User: The target is a transposase, an enzyme that moves DNA segments, or possibly one domain of it.

Target sequence: MTVARQLTAQLSLRKSLSYTGISHNKWYYSKTKRDMSIDKAVSDTVQKIGTARPTYGTRRMAAAASRELHIPVNRKKIQRIFHKLGWIEPAKTKKDIIVSKKKLFKPTAPNQLWQTDMTYVWCGVDGWCYCFNVIDTFSRKWISYSFDVTASKNAAVDSITNAIAIAKPDCSKLVIRTDNGSQYVSKKFRESISIFGARQEFIWHHTPQQNGHVESFHKTLKKEYIWPHEFANYQDAESIIADAYADYNSSRIHSSLGYVTPDEFLVSWEMKHK

Starting minibinder, 73 residues: SREEAEERRLRADARRFAQAIRRGEEPLSALNAFPDLSGREKQLLHDAGEEADGDEEELVERFLEMYREFRAR

Computed backbone of the complex, before any changes:
Amino acid sequence: MTVARQLTAQLSLRKSLSYTGISHNKWYYSKTKRDMSIDKAVSDTVQKIGTARPTYGTRRMAAAASRELHIPVNRKKIQRIFHKLGWIEPAKTKKDIIVSKKKLFKPTAPNQLWQTDMTYVWCGVDGWCYCFNVIDTFSRKWISYSFDVTASKNAAVDSITNAIAIAKPDCSKLVIRTDNGSQYVSKKFRESISIFGARQEFIWHHTPQQNGHVESFHKTLKKEYIWPHEFANYQDAESIIADAYADYNSSRIHSSLGYVTPDEFLVSWEMKHK
Amino acid sequence: SREEAEERRLRADARRFAQAIRRGEEPLSALNAFPDLSGREKQLLHDAGEEADGDEEELVERFLEMYREFRAR
Repeated sequence: MTVARQLTAQLSLRKSLSYTGISHNKWYYSKTKRDMSIDKAVSDTVQKIGTARPTYGTRRMAAAASRELHIPVNRKKIQRIFHKLGWIEPAKTKKDIIVSKKKLFKPTAPNQLWQTDMTYVWCGVDGWCYCFNVIDTFSRKWISYSFDVTASKNAAVDSITNAIAIAKPDCSKLVIRTDNGSQYVSKKFRESISIFGARQEFIWHHTPQQNGHVESFHKTLKKEYIWPHEFANYQDAESIIADAYADYNSSRIHSSLGYVTPDEFLVSWEMKHK
Repeated sequence: SREEAEERRLRADARRFAQAIRRGEEPLSALNAFPDLSGREKQLLHDAGEEADGDEEELVERFLEMYREFRAR
């Protein structure tokens, strides 16, 4: 501080702070009193949330802290806290900017468009296991899953059957979008969808972005719930997936929803559209 | 040299894995190209392959990079 004060007498404040390596904001910060109780509360809250959710970047953390403290917490304060704690913000994933000139069916309400697909989970002695997931694209709700040691055509149908039992949609207004995988082109799957009264919609070949919501869901499932674990067997993985199902829908906030959970989004939407 | 021959062999095995991922084939048998992987490492390699947008050669280079990182630990 002494060197910076001497230089300030001869140079503009910004230039003198630049020579000492003291940023303009740091200089004023050290000279002004701040509400230290609020700063401590934010730091304590960030540490608590970050321990439970180590994948949260600064933007999601700012939203989460703001929600818990009921005060606005800006991203810059979160960045400073991360720096002080030595936490590294996850690298930003490059997004595809490909915009389709024609969109397939576009929902205007929950349970109008479901996307479904399968992903693999390594389960130790039981080998690769198969997780069939059903996502409501409007609310991002993880409606249901089917997790099996075999990739049977029953598992794909079971995931939809479970989703219908849970969400109880108007099937006459429901579109179920799938890729062209053998489980989804099968007569069994197509007839099951027809029996429910819903319509199946296939993505176009080589156009995976048309199933992008379930693809984005699988990235979240893997990064936040699967990759942190070493599963010894099927039961280990199934236990974690069951916990993830509850956490994803009721506790994890989503940027695409304005940083609320899928369950909160649905409650809010239903209240507005009674 | 021995090192060059092993690198060529590893690259060929990485290509077989990349091709299996691109064909939508079951990944377990193709993972034999990367011996001594933990379960988590198998999961990470598989998921990187499913997430990748690049062509076969880009996928091969990504797998080799990940494998070398796993072995450097």

What is the site like?

Expert: It includes the target's strand residues Tyr120, Trp122 and Trp128, helical Lys222 and Ile226, and loop residues Trp227 and Glu230. The binder meets it mainly through helices 2 and 3. All structures and binding effects here are computed, not measured.

User: The first round is p.Glu50His, in binder helix 3, where the glutamate grazes target Thr119 and Tyr120. True or false: it would cost some binding.

Expert: False; predicted binding is retained. His50 makes no lasting contact, suggesting this position contributes little. The starting design remains the running best.

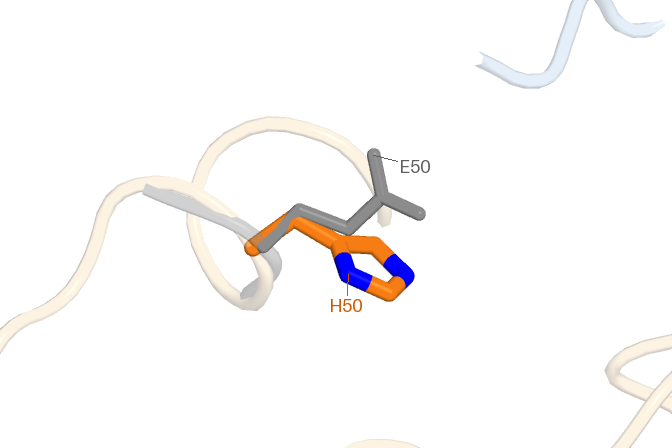
The p.Glu50His site, old binder overlaid on the new pose, with the old side chain gray, the new one orange and no target residue (otherwise blue) near enough to draw. The close-ups each come from a single predicted structure, whose polar contacts are dashed; a bond that most other predictions lack is treated as absent in the text.

User: Binder Gln43, in helix 3, hydrogen-bonds to the backbone of target Tyr120 and Trp122 and rests against Ile226. Where does p.Gln43Leu land relative to the running best?

Expert: Below it, in the prediction. Leu43 lies against target Lys222, Ile226 and Trp227, but its side chain cannot hydrogen-bond. Nonpolar packing apparently does not replace the bonds to the strand.

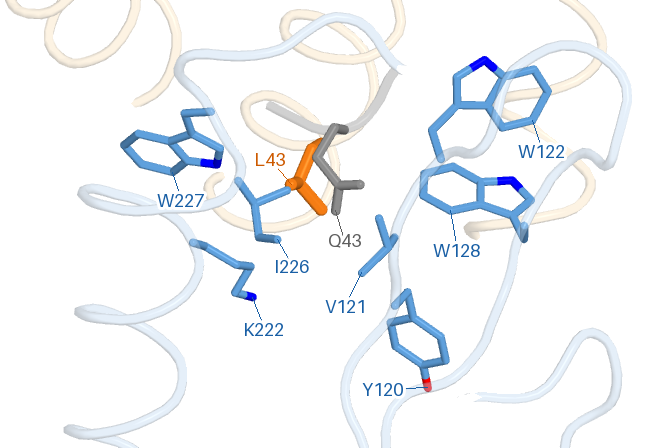
The p.Gln43Leu site, with target Tyr120, Trp122, Lys222, Ile226 and Trp227.

User: How does p.Gln43Asn, a shorter amide at that same backbone contact, stack up?

Expert: Roughly level in predicted binding, so Gln43 stays. Asn43 touches target Trp122 and still hydrogen-bonds to its backbone, which may be enough without the Tyr120 bond.

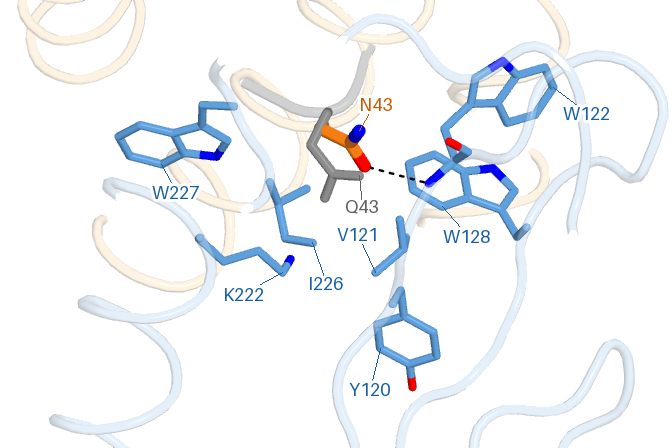
The p.Gln43Asn site, with target Tyr120, Trp122 and Ile226.

User: With p.Gln43Arg replacing that amide, is binding tightened or loosened?

Expert: Greatly loosened, by the look of the prediction. No reliable pose emerges, so there are no contacts to interpret. Arginine may be too long, or its charge unwelcome near target Lys222.

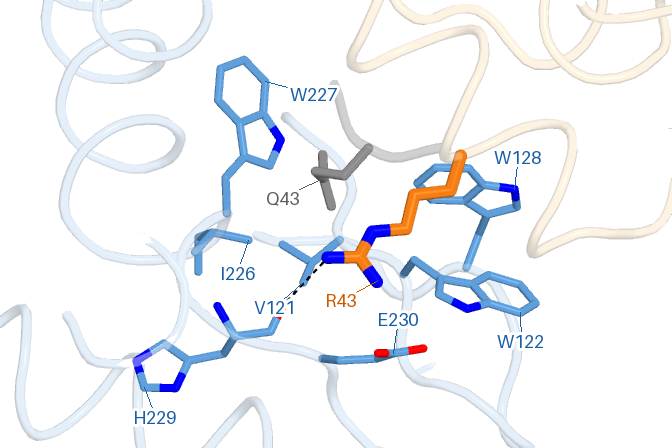
The p.Gln43Arg site, with target Trp122, Ile226, Trp227 and Glu230.

User: Binder Pro27, in helix 2, sits against target Tyr120 and Trp128. True or false: p.Pro27Val would cost binding.

Expert: False; it gains predicted binding and becomes the running best. Val27 itself has no persistent contact, but the binder shifts, bringing its Leu28 onto target Tyr120 and its Met66 onto Trp227, while its Glu26 releases target Tyr130. The benefit is probably indirect.

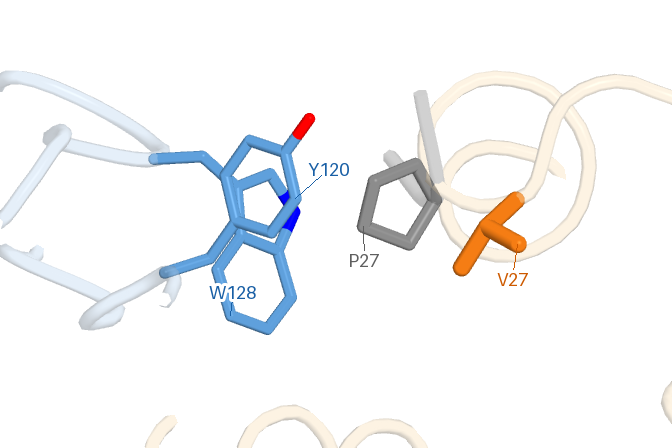
The p.Pro27Val site, with target Tyr120 and Trp128.

User: So Met66, in binder helix 4, now touches target Trp227. Where does p.Met66Ile land?

Expert: Below the running best, as modelled. Ile66 loses the contact, perhaps because a shorter, branched side chain cannot reach the ring. Binder Leu31 also leaves target Trp128, and binder Arg40 loses a hydrogen bond to the target's Pro228 backbone.

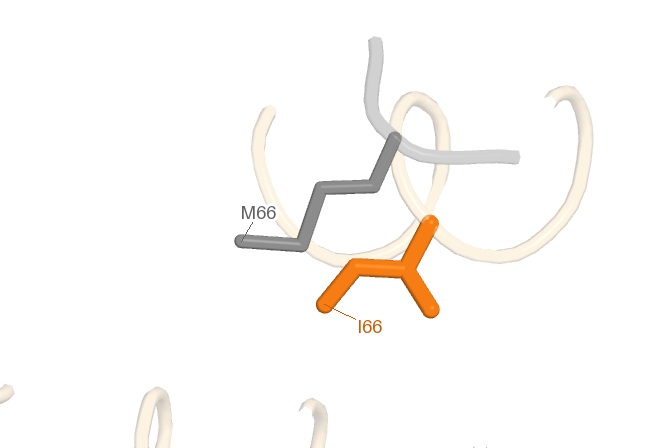
The p.Met66Ile site, old binder overlaid on the new pose, with no target residue near enough to draw.

User: Binder Glu69, also in helix 4, only brushes target Lys223. How does p.Glu69Arg stack up?

Expert: About level in the prediction, and it is not kept. Arg69 reaches target Pro90 but puts a positive charge near Lys223; the packing and repulsion may offset each other.

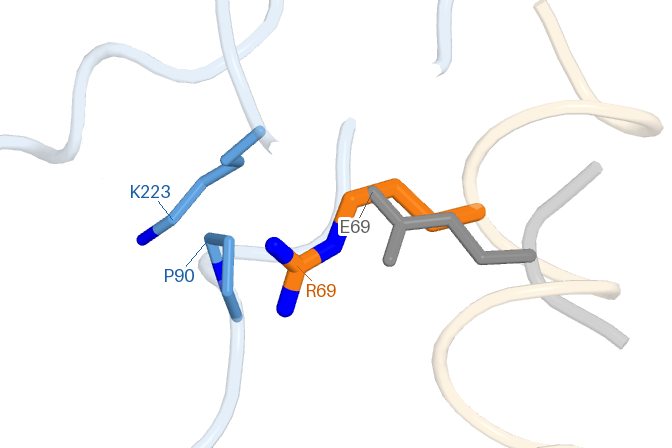
The p.Glu69Arg site, with target Pro90 and Lys223.

User: Back at binder Gln43, which bonds to the target's strand backbone, does p.Gln43Asp tighten or loosen binding?

Expert: It loosens predicted binding sharply. Asp43 forms a salt bridge with target Lys222 and touches Trp227, but both backbone bonds disappear. Unlike the similarly sized asparagine, aspartate has no side-chain hydrogen bond donor, which suggests the position needs a compact, neutral one.

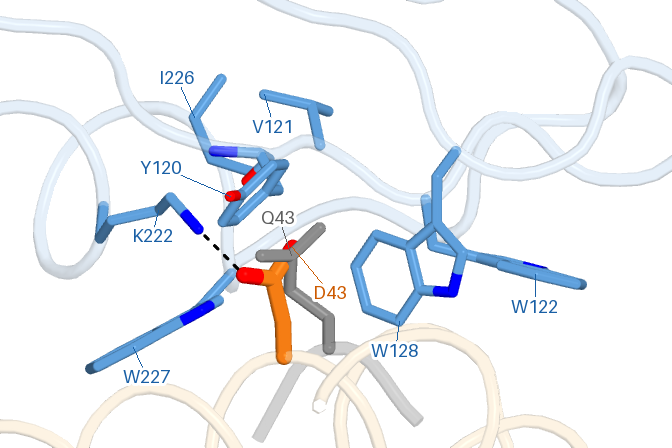
The p.Gln43Asp site, with target Tyr120, Trp122, Lys222 and Trp227.

User: True or false: p.Glu69Asn, replacing the binder glutamate that skims target Lys223, would cost binding.

Expert: True, predicted binding is lost. Asn69 touches target Tyr19, and the shifted binder loses the contact between its Met66 and target Trp227. That may be the cause; losing the negative charge is an unlikely explanation, since arginine is tolerated.

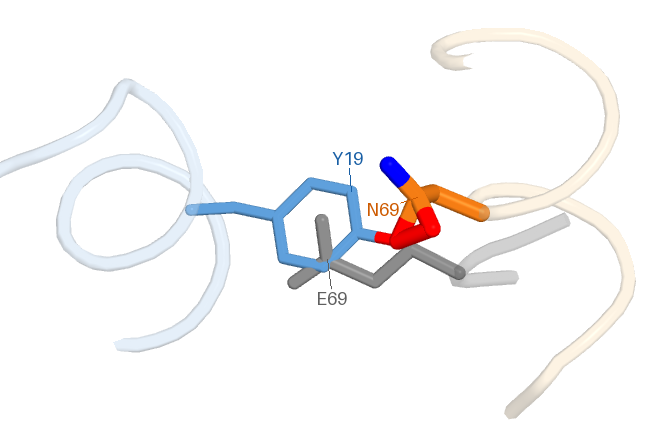
The p.Glu69Asn site, old binder overlaid on the new pose, with target Tyr19.

User: Binder Leu44, in helix 3, leans on target Trp227. Where does p.Leu44Asn land?

Expert: Far below the running best, by prediction. Asn44 hardly reaches the ring, and binder Met66 comes off it too. A small polar side chain probably cannot provide the hydrophobic cover this tryptophan favors.

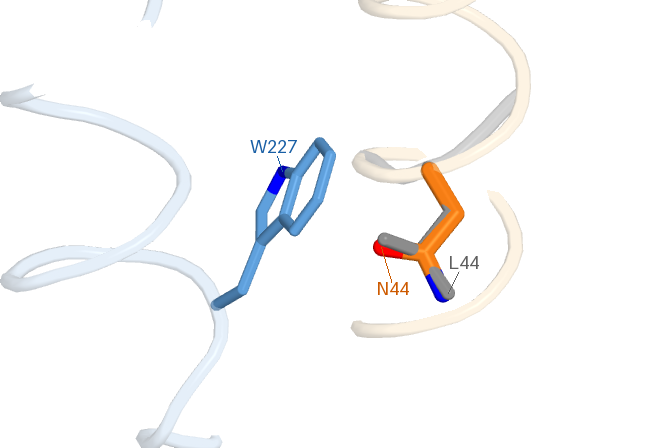
The p.Leu44Asn site, with target Trp227.

User: Arg73, in the binder's terminal loop, has no stable target contact. How does p.Arg73Tyr stack up?

Expert: Ahead in predicted binding, so it joins Val27 in the running best. Tyr73 settles against target Pro228. Aromatic rings pair well with proline, so this likely extends the interface.

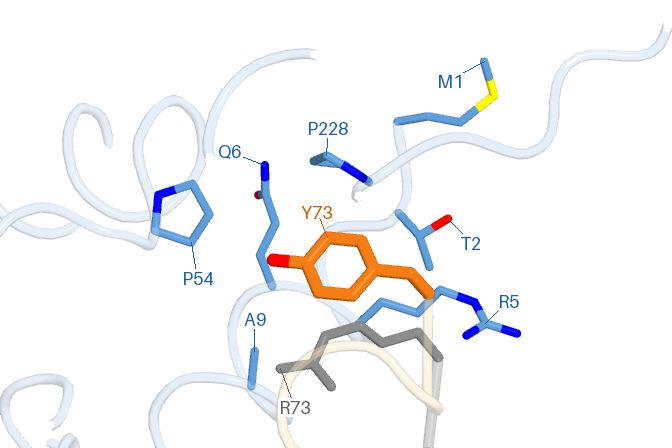
The p.Arg73Tyr site, with target Pro54, Pro228 and N-terminal residues including Arg5.

User: Next is p.Glu51Asp/p.Glu58Ser/p.Arg62Lys/p.Glu69Leu. Binder Glu51, in helix 3, grazes target Trp227. In helix 4, Glu58 and Arg62 brush target Lys95 and Trp227 respectively, and Glu69 now forms a salt bridge with Lys223. Tightened or loosened?

Expert: Much loosened, the prediction says. Asp51 pairs with target Lys219 but sits near the like-charged Glu215, and the other new residues hold no contact. Binder Met66 and Phe70 leave target Trp227, and binder Arg40 loses its salt bridge to Glu230. These losses could explain the drop, but no single substitution can be blamed.

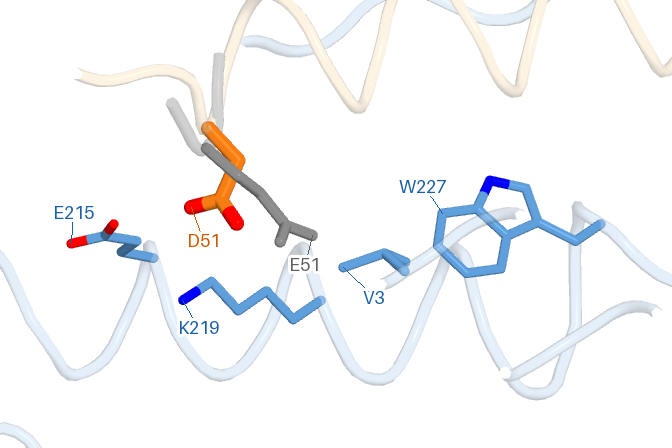
The p.Glu51Asp site, with target Glu215, Lys219 and Trp227.

User: Ser38, in a binder loop, hydrogen-bonds to target Glu230. True or false: p.Ser38Arg would cost binding.

Expert: True, and the predicted loss is large. Despite its opposite charge, Arg38 makes no lasting contact. Binder Arg40 loses its Glu230 salt bridge and Pro228 backbone bond, and binder Met66 leaves Trp227. The small hydroxyl seems to fit where a long side chain disturbs its neighbors.

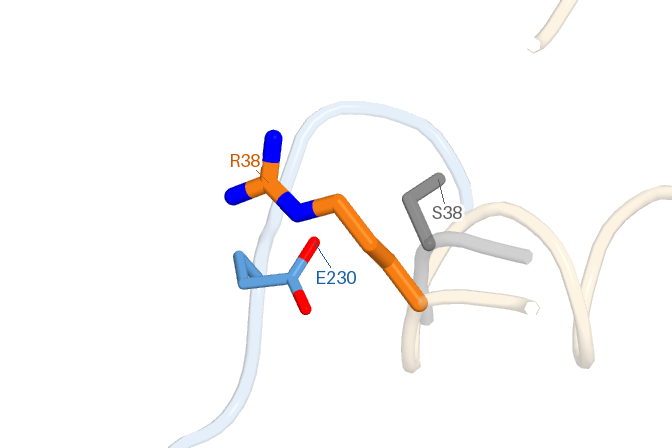
The p.Ser38Arg site, with target Glu230.

User: Now take p.Val27Pro/p.Leu28Glu/p.Leu64Met/p.Phe70Tyr. Binder Val27 and Leu64 have no regular target contact. Leu28, in helix 2, lies on target Tyr120 and Trp128, and Phe70, in helix 4, on Trp227 and Pro228. Where does this variant land?

Expert: Above the running best in predicted binding, and all four substitutions are kept. Tyr70 retains the ring packing, touches target Lys223 and hydrogen-bonds to its backbone. Glu28 still lies on both aromatics, and its backbone bonds to Trp128. Pro27 and Met64 stay clear of the target, and binder Lys42 leaves Trp128. The new hydrogen bonds plausibly help, but the substitutions' effects cannot be separated.

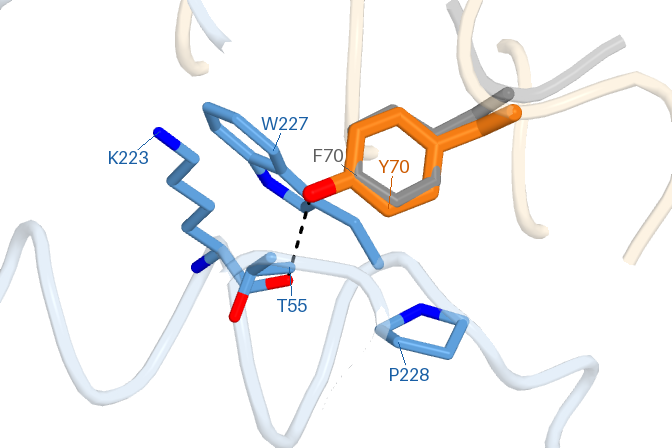
The p.Phe70Tyr site, with target Lys223, Trp227 and Pro228.

User: Which design is best overall?

Expert: That last one, which is predicted to bind far better than the start, with a confidently modelled interface. With Pro27 restored, it carries p.Leu28Glu/p.Leu64Met/p.Phe70Tyr/p.Arg73Tyr.

Final sequence: SREEAEERRLRADARRFAQAIRRGEEPESALNAFPDLSGREKQLLHDAGEEADGDEEELVERFMEMYREYRAY

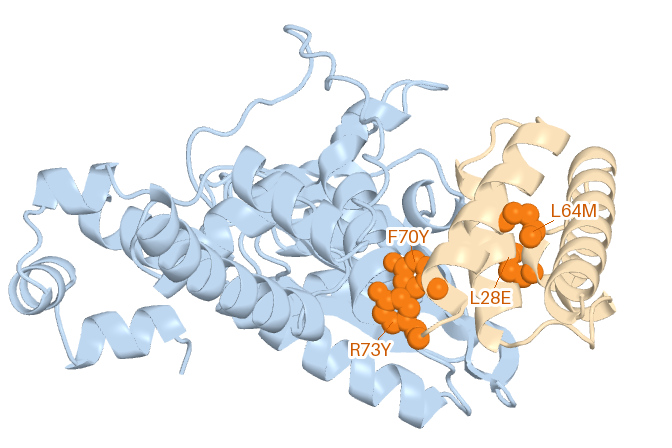
The final complex, target pale blue and binder pale orange, with side chains that differ from the start as orange spheres.

User: What does this target want from a binder?

Expert: The predictions favor a neutral amide at binder position 43, glutamine or asparagine, bonding to the target's strand backbone. They favor hydrophobic cover on target Trp227 from Leu44 and Met66, with aromatic rings at 70 and 73 against target Pro228. At target Glu230, they favor the binder's small Ser38 alongside Arg40.

Binder Asp47 also pairs with target Lys222, while Leu31, Lys42 and His46 cover the strand aromatics, though none of these is varied. Position 28 lies on those aromatics as either leucine or glutamate.

The predictions disfavor leucine or a charged residue at 43, asparagine at 44 or 69, isoleucine at 66 and arginine at 38. As Asp43 suggests, a new salt bridge is a poor trade for well-placed backbone hydrogen bonds.